# Editing a nanobody against BolA

The nanobody covers an exposed strand edge and the neighboring helices of the cell division protein BolA from Cellvibrionales. All structures and binding outcomes here are computed, with nothing measured in the lab.

Target sequence: MSIDEIRALLELRFPATYIDVKYIGNQYLITVVDDKFVGKKPVQRQQLVYSALKQAIMCGTIHAVQIKTFSKNEWQQYTSNMG

Starting nanobody: EVQLVESGGGLVQPGGSLRLSCTTSTSISGEYFRGWYRQAPGKQRELVASIASGGGTEYADSMKGRFTISRDNARNTVFLEMNNLTTEDTAVYYCNAEFEISEYEAMIYWGQGTQVTVSS

Predicted complex (target, then binder):
Amino acid sequence: MSIDEIRALLELRFPATYIDVKYIGNQYLITVVDDKFVGKKPVQRQQLVYSALKQAIMCGTIHAVQIKTFSKNEWQQYTSNMG
Amino acid sequence: EVQLVESGGGLVQPGGSLRLSCTTSTSISGEYFRGWYRQAPGKQRELVASIASGGGTEYADSMKGRFTISRDNARNTVFLEMNNLTTEDTAVYYCNAEFEISEYEAMIYWGQGTQVTVSS
Repeated sequence: MSIDEIRALLELRFPATYIDVKYIGNQYLITVVDDKFVGKKPVQRQQLVYSALKQAIMCGTIHAVQIKTFSKNEWQQYTSNMG
Repeated sequence: EVQLVESGGGLVQPGGSLRLSCTTSTSISGEYFRGWYRQAPGKQRELVASIASGGGTEYADSMKGRFTISRDNARNTVFLEMNNLTTEDTAVYYCNAEFEISEYEAMIYWGQGTQVTVSS
């Protein structure tokens, strides 16, 4: 499954958000920035993203996924600390 | 980097038992979830059993108390004991591991699957 197809699946669940999808070293790297994550624990955030990808995972082509989740405020602070 | 290796699948008669194993290549710091899933032909992948880092277990209702998930942290291995098998249990069984790297980041790894066939 291509990164564009994965991005499209994520955009259905998170329509007005920043989404980055990369495929590097035989794994997918996914970043989602959405205020739906405010007040949610990391596991809850990961489950929201993962549920959007469930059908792609069932095709058996995804071996590893790295998921980063941020609110808009957290993302702003995170990118400022990256310097 | 982290690899999951399933084993223990095979052909078994109805009423029989199998024990599946899932070994990670290294211990996983920050692990919060290990799970067994299955996918029968023409069906979607479904959760069979899970075990949290604190030892809490969950089972799909359809397992009817026939399956037991357990772990051996010293061997980086999670087991699925399957008893009283029926033809409806025929599927490819997959394990996964989910772990938290930081408050913003998680990794999810899947094994390649092991075939379980229940046939008389």

Numbering runs sequentially along each chain, with no antibody scheme. The binder's Y104, A106 and I108 in CDR3, plus framework W110, pair backbone to backbone with target T69, I67, V65 and H63, respectively. Each variant is made from and compared with the best design so far.

## Y32R and Y104R

With Y32R in CDR1 and Y104R in CDR3, predicted binding is weaker. Binder Y32 only grazes target V43, whereas Y104 rests against target F70, E74 and Y78. Losing that ring is the likelier cause, but the variant has no reliable pose to inspect.

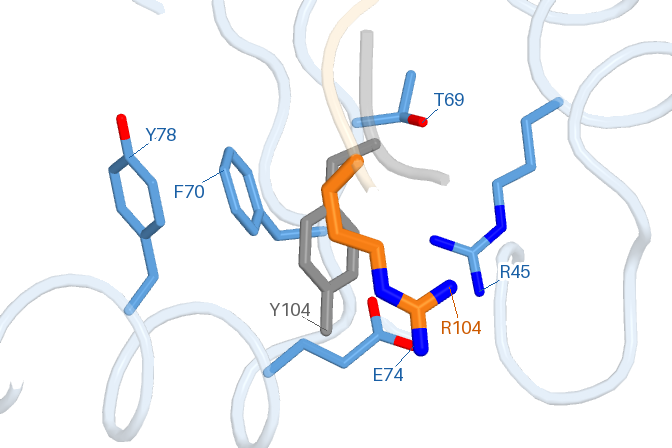
Y104R near target F70, E74 and Y78, with the old side chain gray, the new one orange and target residues blue. In every panel, a dashed line is a polar contact in that particular model; the text counts only contacts that most of the models share.

## Y104D and Y109R

Predicted affinity decreases sharply with Y104D and Y109R. Charges replace the binder rings lying against target F70 and Y78 (Y104) and A64 (Y109). No dependable pose emerges, so a mismatch with these largely nonpolar patches is only an inference.

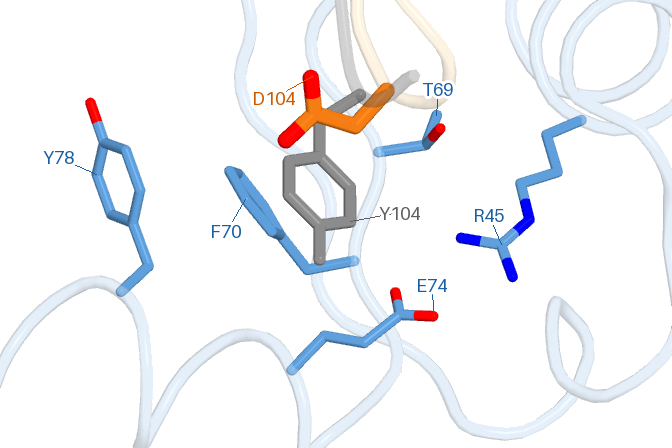
Y104D beside target T69, F70, E74 and Y78.

## E100R and Y104G

The E100R and Y104G variant greatly underperforms in silico and cannot be placed with confidence. Binder E100 originally leans on target P42. Reversing its charge may hurt, while glycine removes the ring at 104 and probably loosens the backbone paired with target T69.

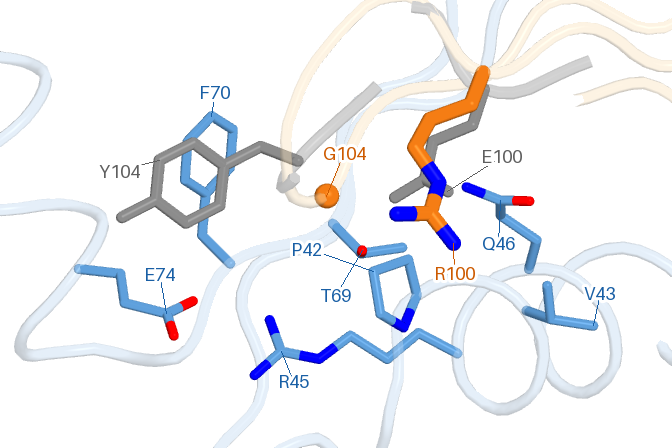
Y104G and E100R with target P42, V43, T69 and F70.

## E103W and I108L

Combining E103W and I108L increases predicted affinity. Binder E103 hardly reaches target P42, but tryptophan lies against target F70 and E74. L108 keeps the contact with target Y50 and the pairing with V65, and its backbone gains a hydrogen bond to target Q46. The broad indole plausibly buries more surface, though neither edit is tested alone. Both carry forward in the best design so far.

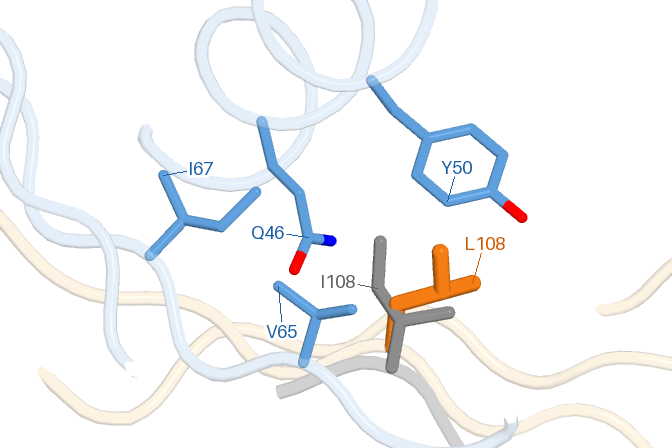
I108L among target Q46, Y50, V65 and I67.

## M107V and L108I

M107V with L108I leaves predicted binding about the same, and neither is kept. Both positions lose backbone hydrogen bonds to target Q46, and V107 touches target Q66 but no longer V65. I108 still meets target Y50 and pairs with V65, suggesting that the bonds to Q46 are dispensable.

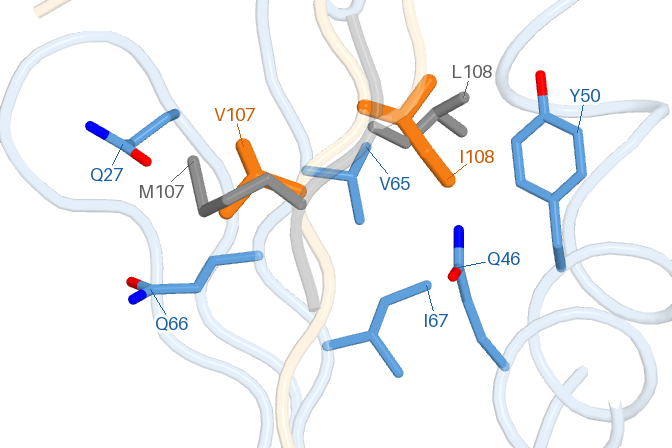
L108I and M107V with target Q46, Y50, V65 and Q66.

## F33V and E100D

Predicted affinity decreases with F33V and E100D. In CDR1, binder F33 covers target V43, which the smaller valine scarcely reaches. D100 stays on target P42 and adds a hydrogen bond to the V43 backbone, so the lost ring may outweigh that gain.

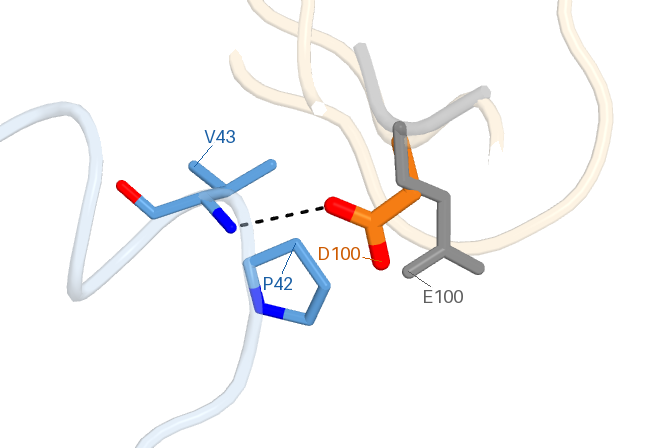
E100D next to target P42 and V43.

## W103G and Y109W

This variant, carrying W103G and Y109W, underperforms in silico. Glycine gives up the packing of binder W103 against target F70 and E74. W109 touches target A64 just as tyrosine does, so its extra bulk seems to offer no compensation.

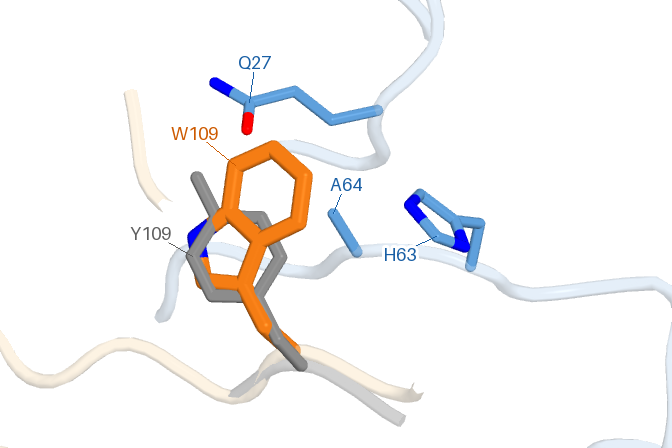
Y109W near target Q27, H63 and A64.

## E100R and E105T

E100R plus E105T gives weaker predicted binding. Binder R100 still meets target P42, and T105 trades a hydrogen bond with target Q66 for one with K68. Elsewhere, binder W103 leaves target F70 and E74, and binder E31 loses its salt bridge to target K41. A more positive loop may suit this lysine-bearing surface poorly.

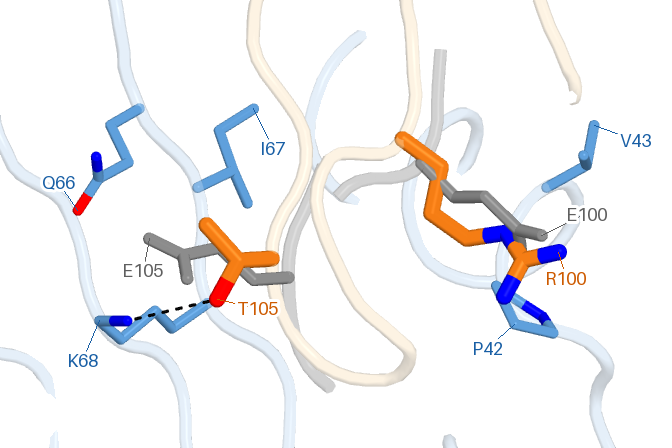
E105T and E100R with target P42, V43, Q66 and K68.

## E31I and F99Y

After E31I and F99Y, predicted binding is much weaker. Isoleucine cannot keep the CDR1 salt bridge to target K41, and Y99 loses the marginal contact of F99 with target V43 and Q46. Binder F33 also leaves V43, which suggests that CDR1 loosens more broadly.

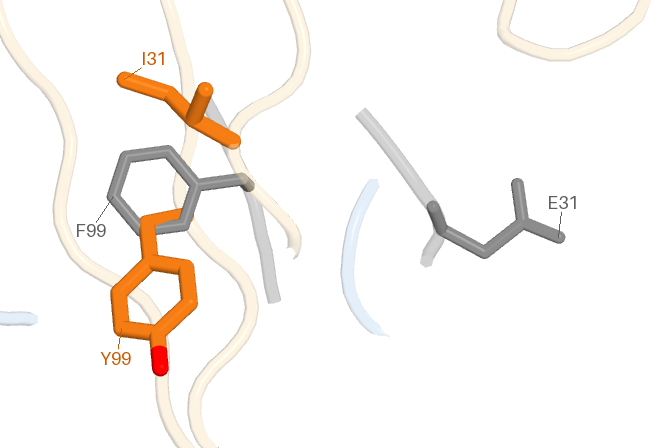
E31I and F99Y, with the old binder laid onto the new pose and no target residue close enough to draw.

## M107P and L108F

M107P and L108F bring a large decrease in predicted affinity, with no trustworthy pose. Both sit in the binder stretch running along target V65 and Q66. Proline may distort that strand, and phenylalanine may crowd target Y50.

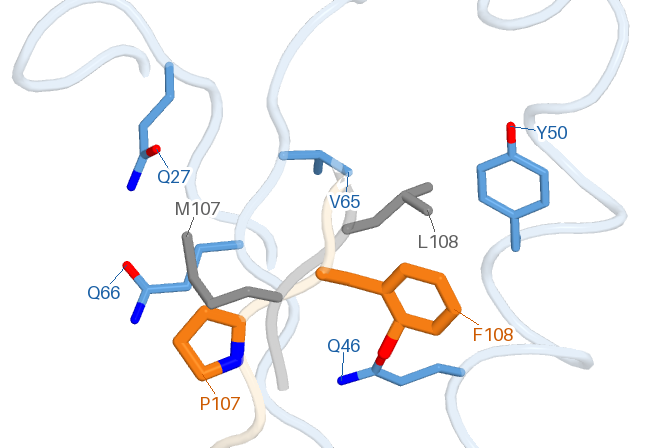
L108F and M107P beside target Q46, Y50, V65 and Q66.

## A106P and L108M

With A106P and L108M, the design underperforms badly in silico. Its placement is uncertain, but proline lacks the amide hydrogen used in strand pairing and could disrupt the bond between binder A106 and target I67. The effect of methionine near target Y50 cannot be separated out.

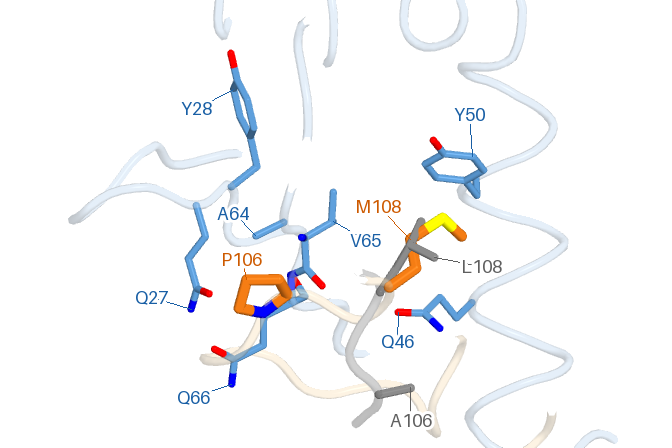
L108M and A106P, laid onto the earlier design's pose, near target Q46, Y50 and V65.

## F33N and Y104D

Predicted affinity decreases steeply for F33N with Y104D. Small polar groups replace the binder rings covering target V43 (F33) and K68, F70 and Y78 (Y104). Lost packing at both sites is a reasonable guess, without a reliable pose to confirm it.

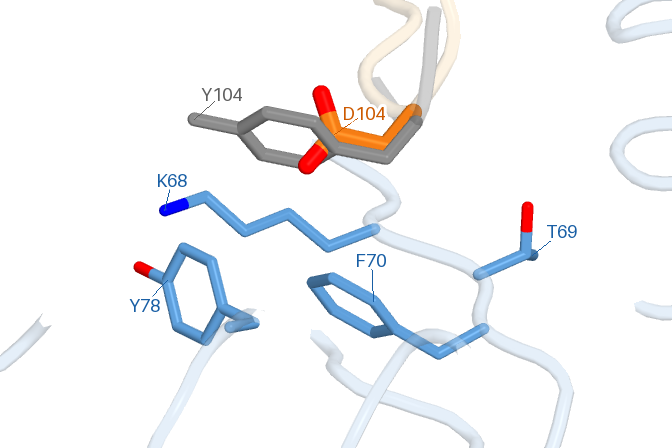
Y104D with target K68, T69, F70 and Y78.

## E31V and G56T

E31V and the CDR2 edit G56T make predicted binding far weaker. Position 56 has no stable target contact before or after. Valine loses the salt bridge to target K41, while binder F33 and E100 slip off target V43 and P42. The resemblance to E31I points toward the glutamate, though replacing a glycine could also strain CDR2.

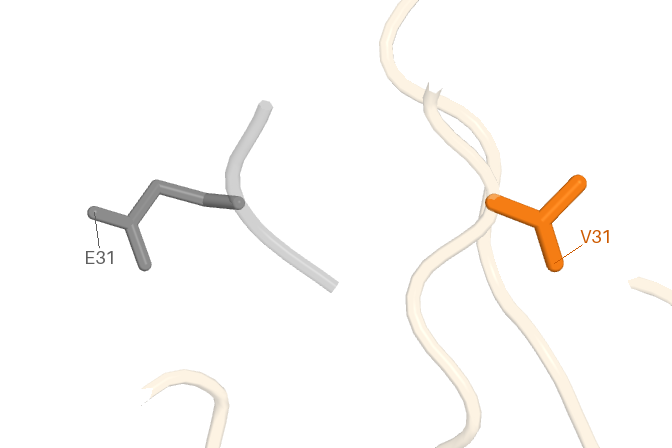
E31V, with the old binder laid onto the new pose and no target residue near enough to show.

## E100V and W103I

The pair E100V and W103I underperforms in silico by a wide margin, leaving no credible pose. The original residues contact target P42 (E100) and F70 and E74 (W103). Shorter, beta-branched replacements may fail to reach those sites or may reshape the loop.

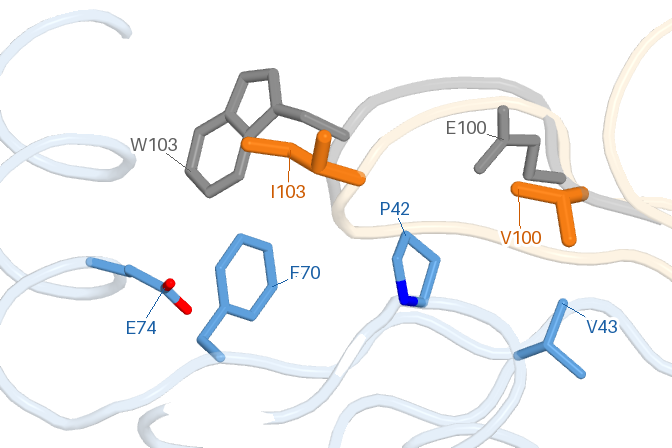
W103I and E100V near target P42, V43, F70 and E74.

## F33L and L108I

For F33L with L108I, predicted binding is much weaker and the pose is unresolved. Isoleucine beside target Y50 is tolerated in the M107V variant, so suspicion falls on removing the binder's flat ring from target V43. The contacts do not explain why the drop is so large.

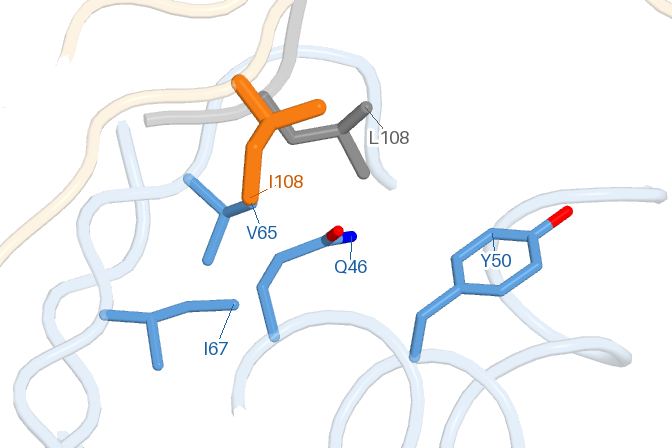
L108I among target Q46, Y50, V65 and I67.

## Y104L and A106Y

Y104L and A106Y greatly decrease predicted affinity. Binder A106 sits against target P42, V43 and Q46, where tyrosine probably cannot fit, and leucine at 104 offers target F70 and Y78 no aromatic face. With the pose uncertain, either could be responsible.

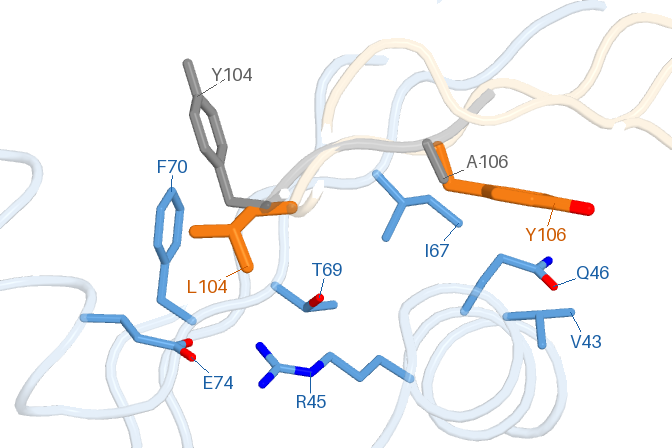
A106Y and Y104L with target V43, Q46, I67 and F70.

## F33L and A106G

Predicted binding is weaker with F33L and A106G. Binder L33 has no lasting contact with target V43. G106 keeps its backbone bond to target I67 but gives up alanine's contacts with P42, V43 and Q46. The result fits the earlier losses on replacing F33, without isolating that edit.

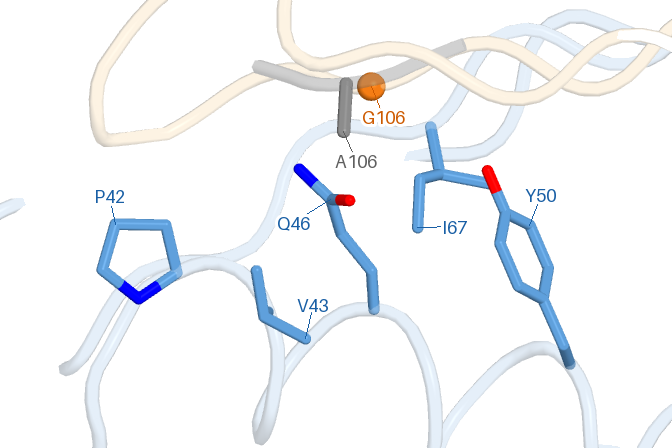
A106G beside target P42, V43, Q46 and I67.

## A106G and Y109T

Together, A106G and Y109T strongly outperform the best design so far in silico, and both are kept. G106 again retains only its pairing with target I67, while T109 takes over tyrosine's contact with target A64.

The gains lie elsewhere. Binder R45 forms a backbone hydrogen bond with target M58, and binder E98 and the M107 backbone move from target Q46 to Y50, although the salt bridge to target K41 is lost. The smaller residues may let the nanobody settle differently along the strand, but neither can be credited alone.

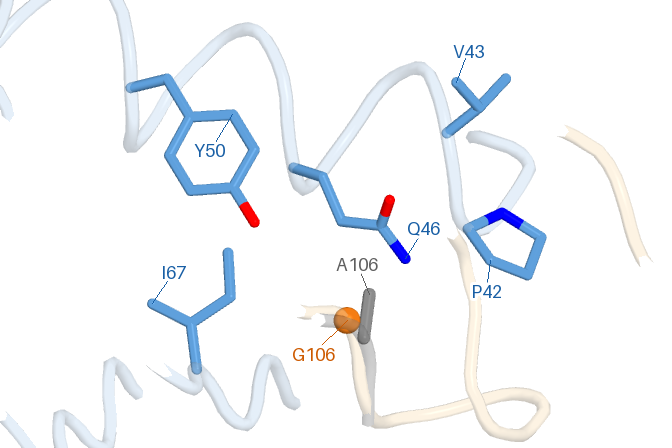
A106G with target P42, V43, Q46, Y50 and I67.

## What BolA wants from a binder

The best design overall carries E103W, A106G, I108L and Y109T, and its predicted binding is far stronger than that of the start, with a confidently modelled interface.

Final sequence: EVQLVESGGGLVQPGGSLRLSCTTSTSISGEYFRGWYRQAPGKQRELVASIASGGGTEYADSMKGRFTISRDNARNTVFLEMNNLTTEDTAVYYCNAEFEISWYEGMLTWGQGTQVTVSS

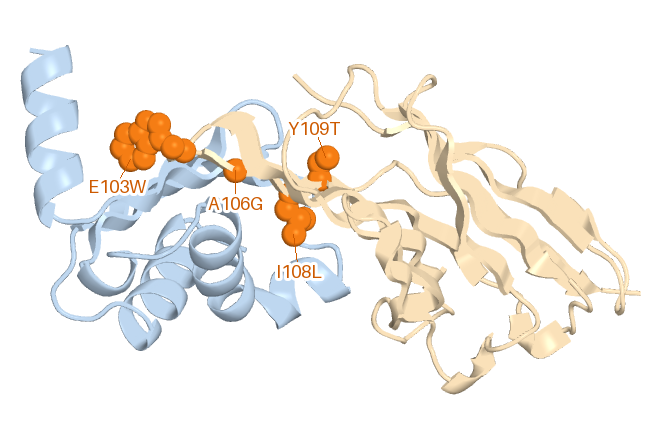
The whole final complex, with the target pale blue, the binder pale orange and side chains that differ from the start as orange spheres.

The predictions favor an extended binder backbone at 104, 106, 108 and 110, paired with target T69, I67, V65 and H63. At one end, they favor aromatic side chains at binder 103 and 104 around target F70. At the other, they favor leucine or isoleucine at 108 against target Y50, with framework W110 on target I57 and H63, and framework Y37 and R45 on target M58. Binder 106 does best when tiny, particularly as glycine combined with threonine at 109.

They also favor keeping binder F33 and the glutamates at 31, 100 and 105, although E31 and F33 make no steady contact in the final interface. They disfavor proline in the paired strand, bulk at 106, and charged or small residues in place of the aromatic anchors. Because every variant combines edits, these preferences for individual positions remain inferences.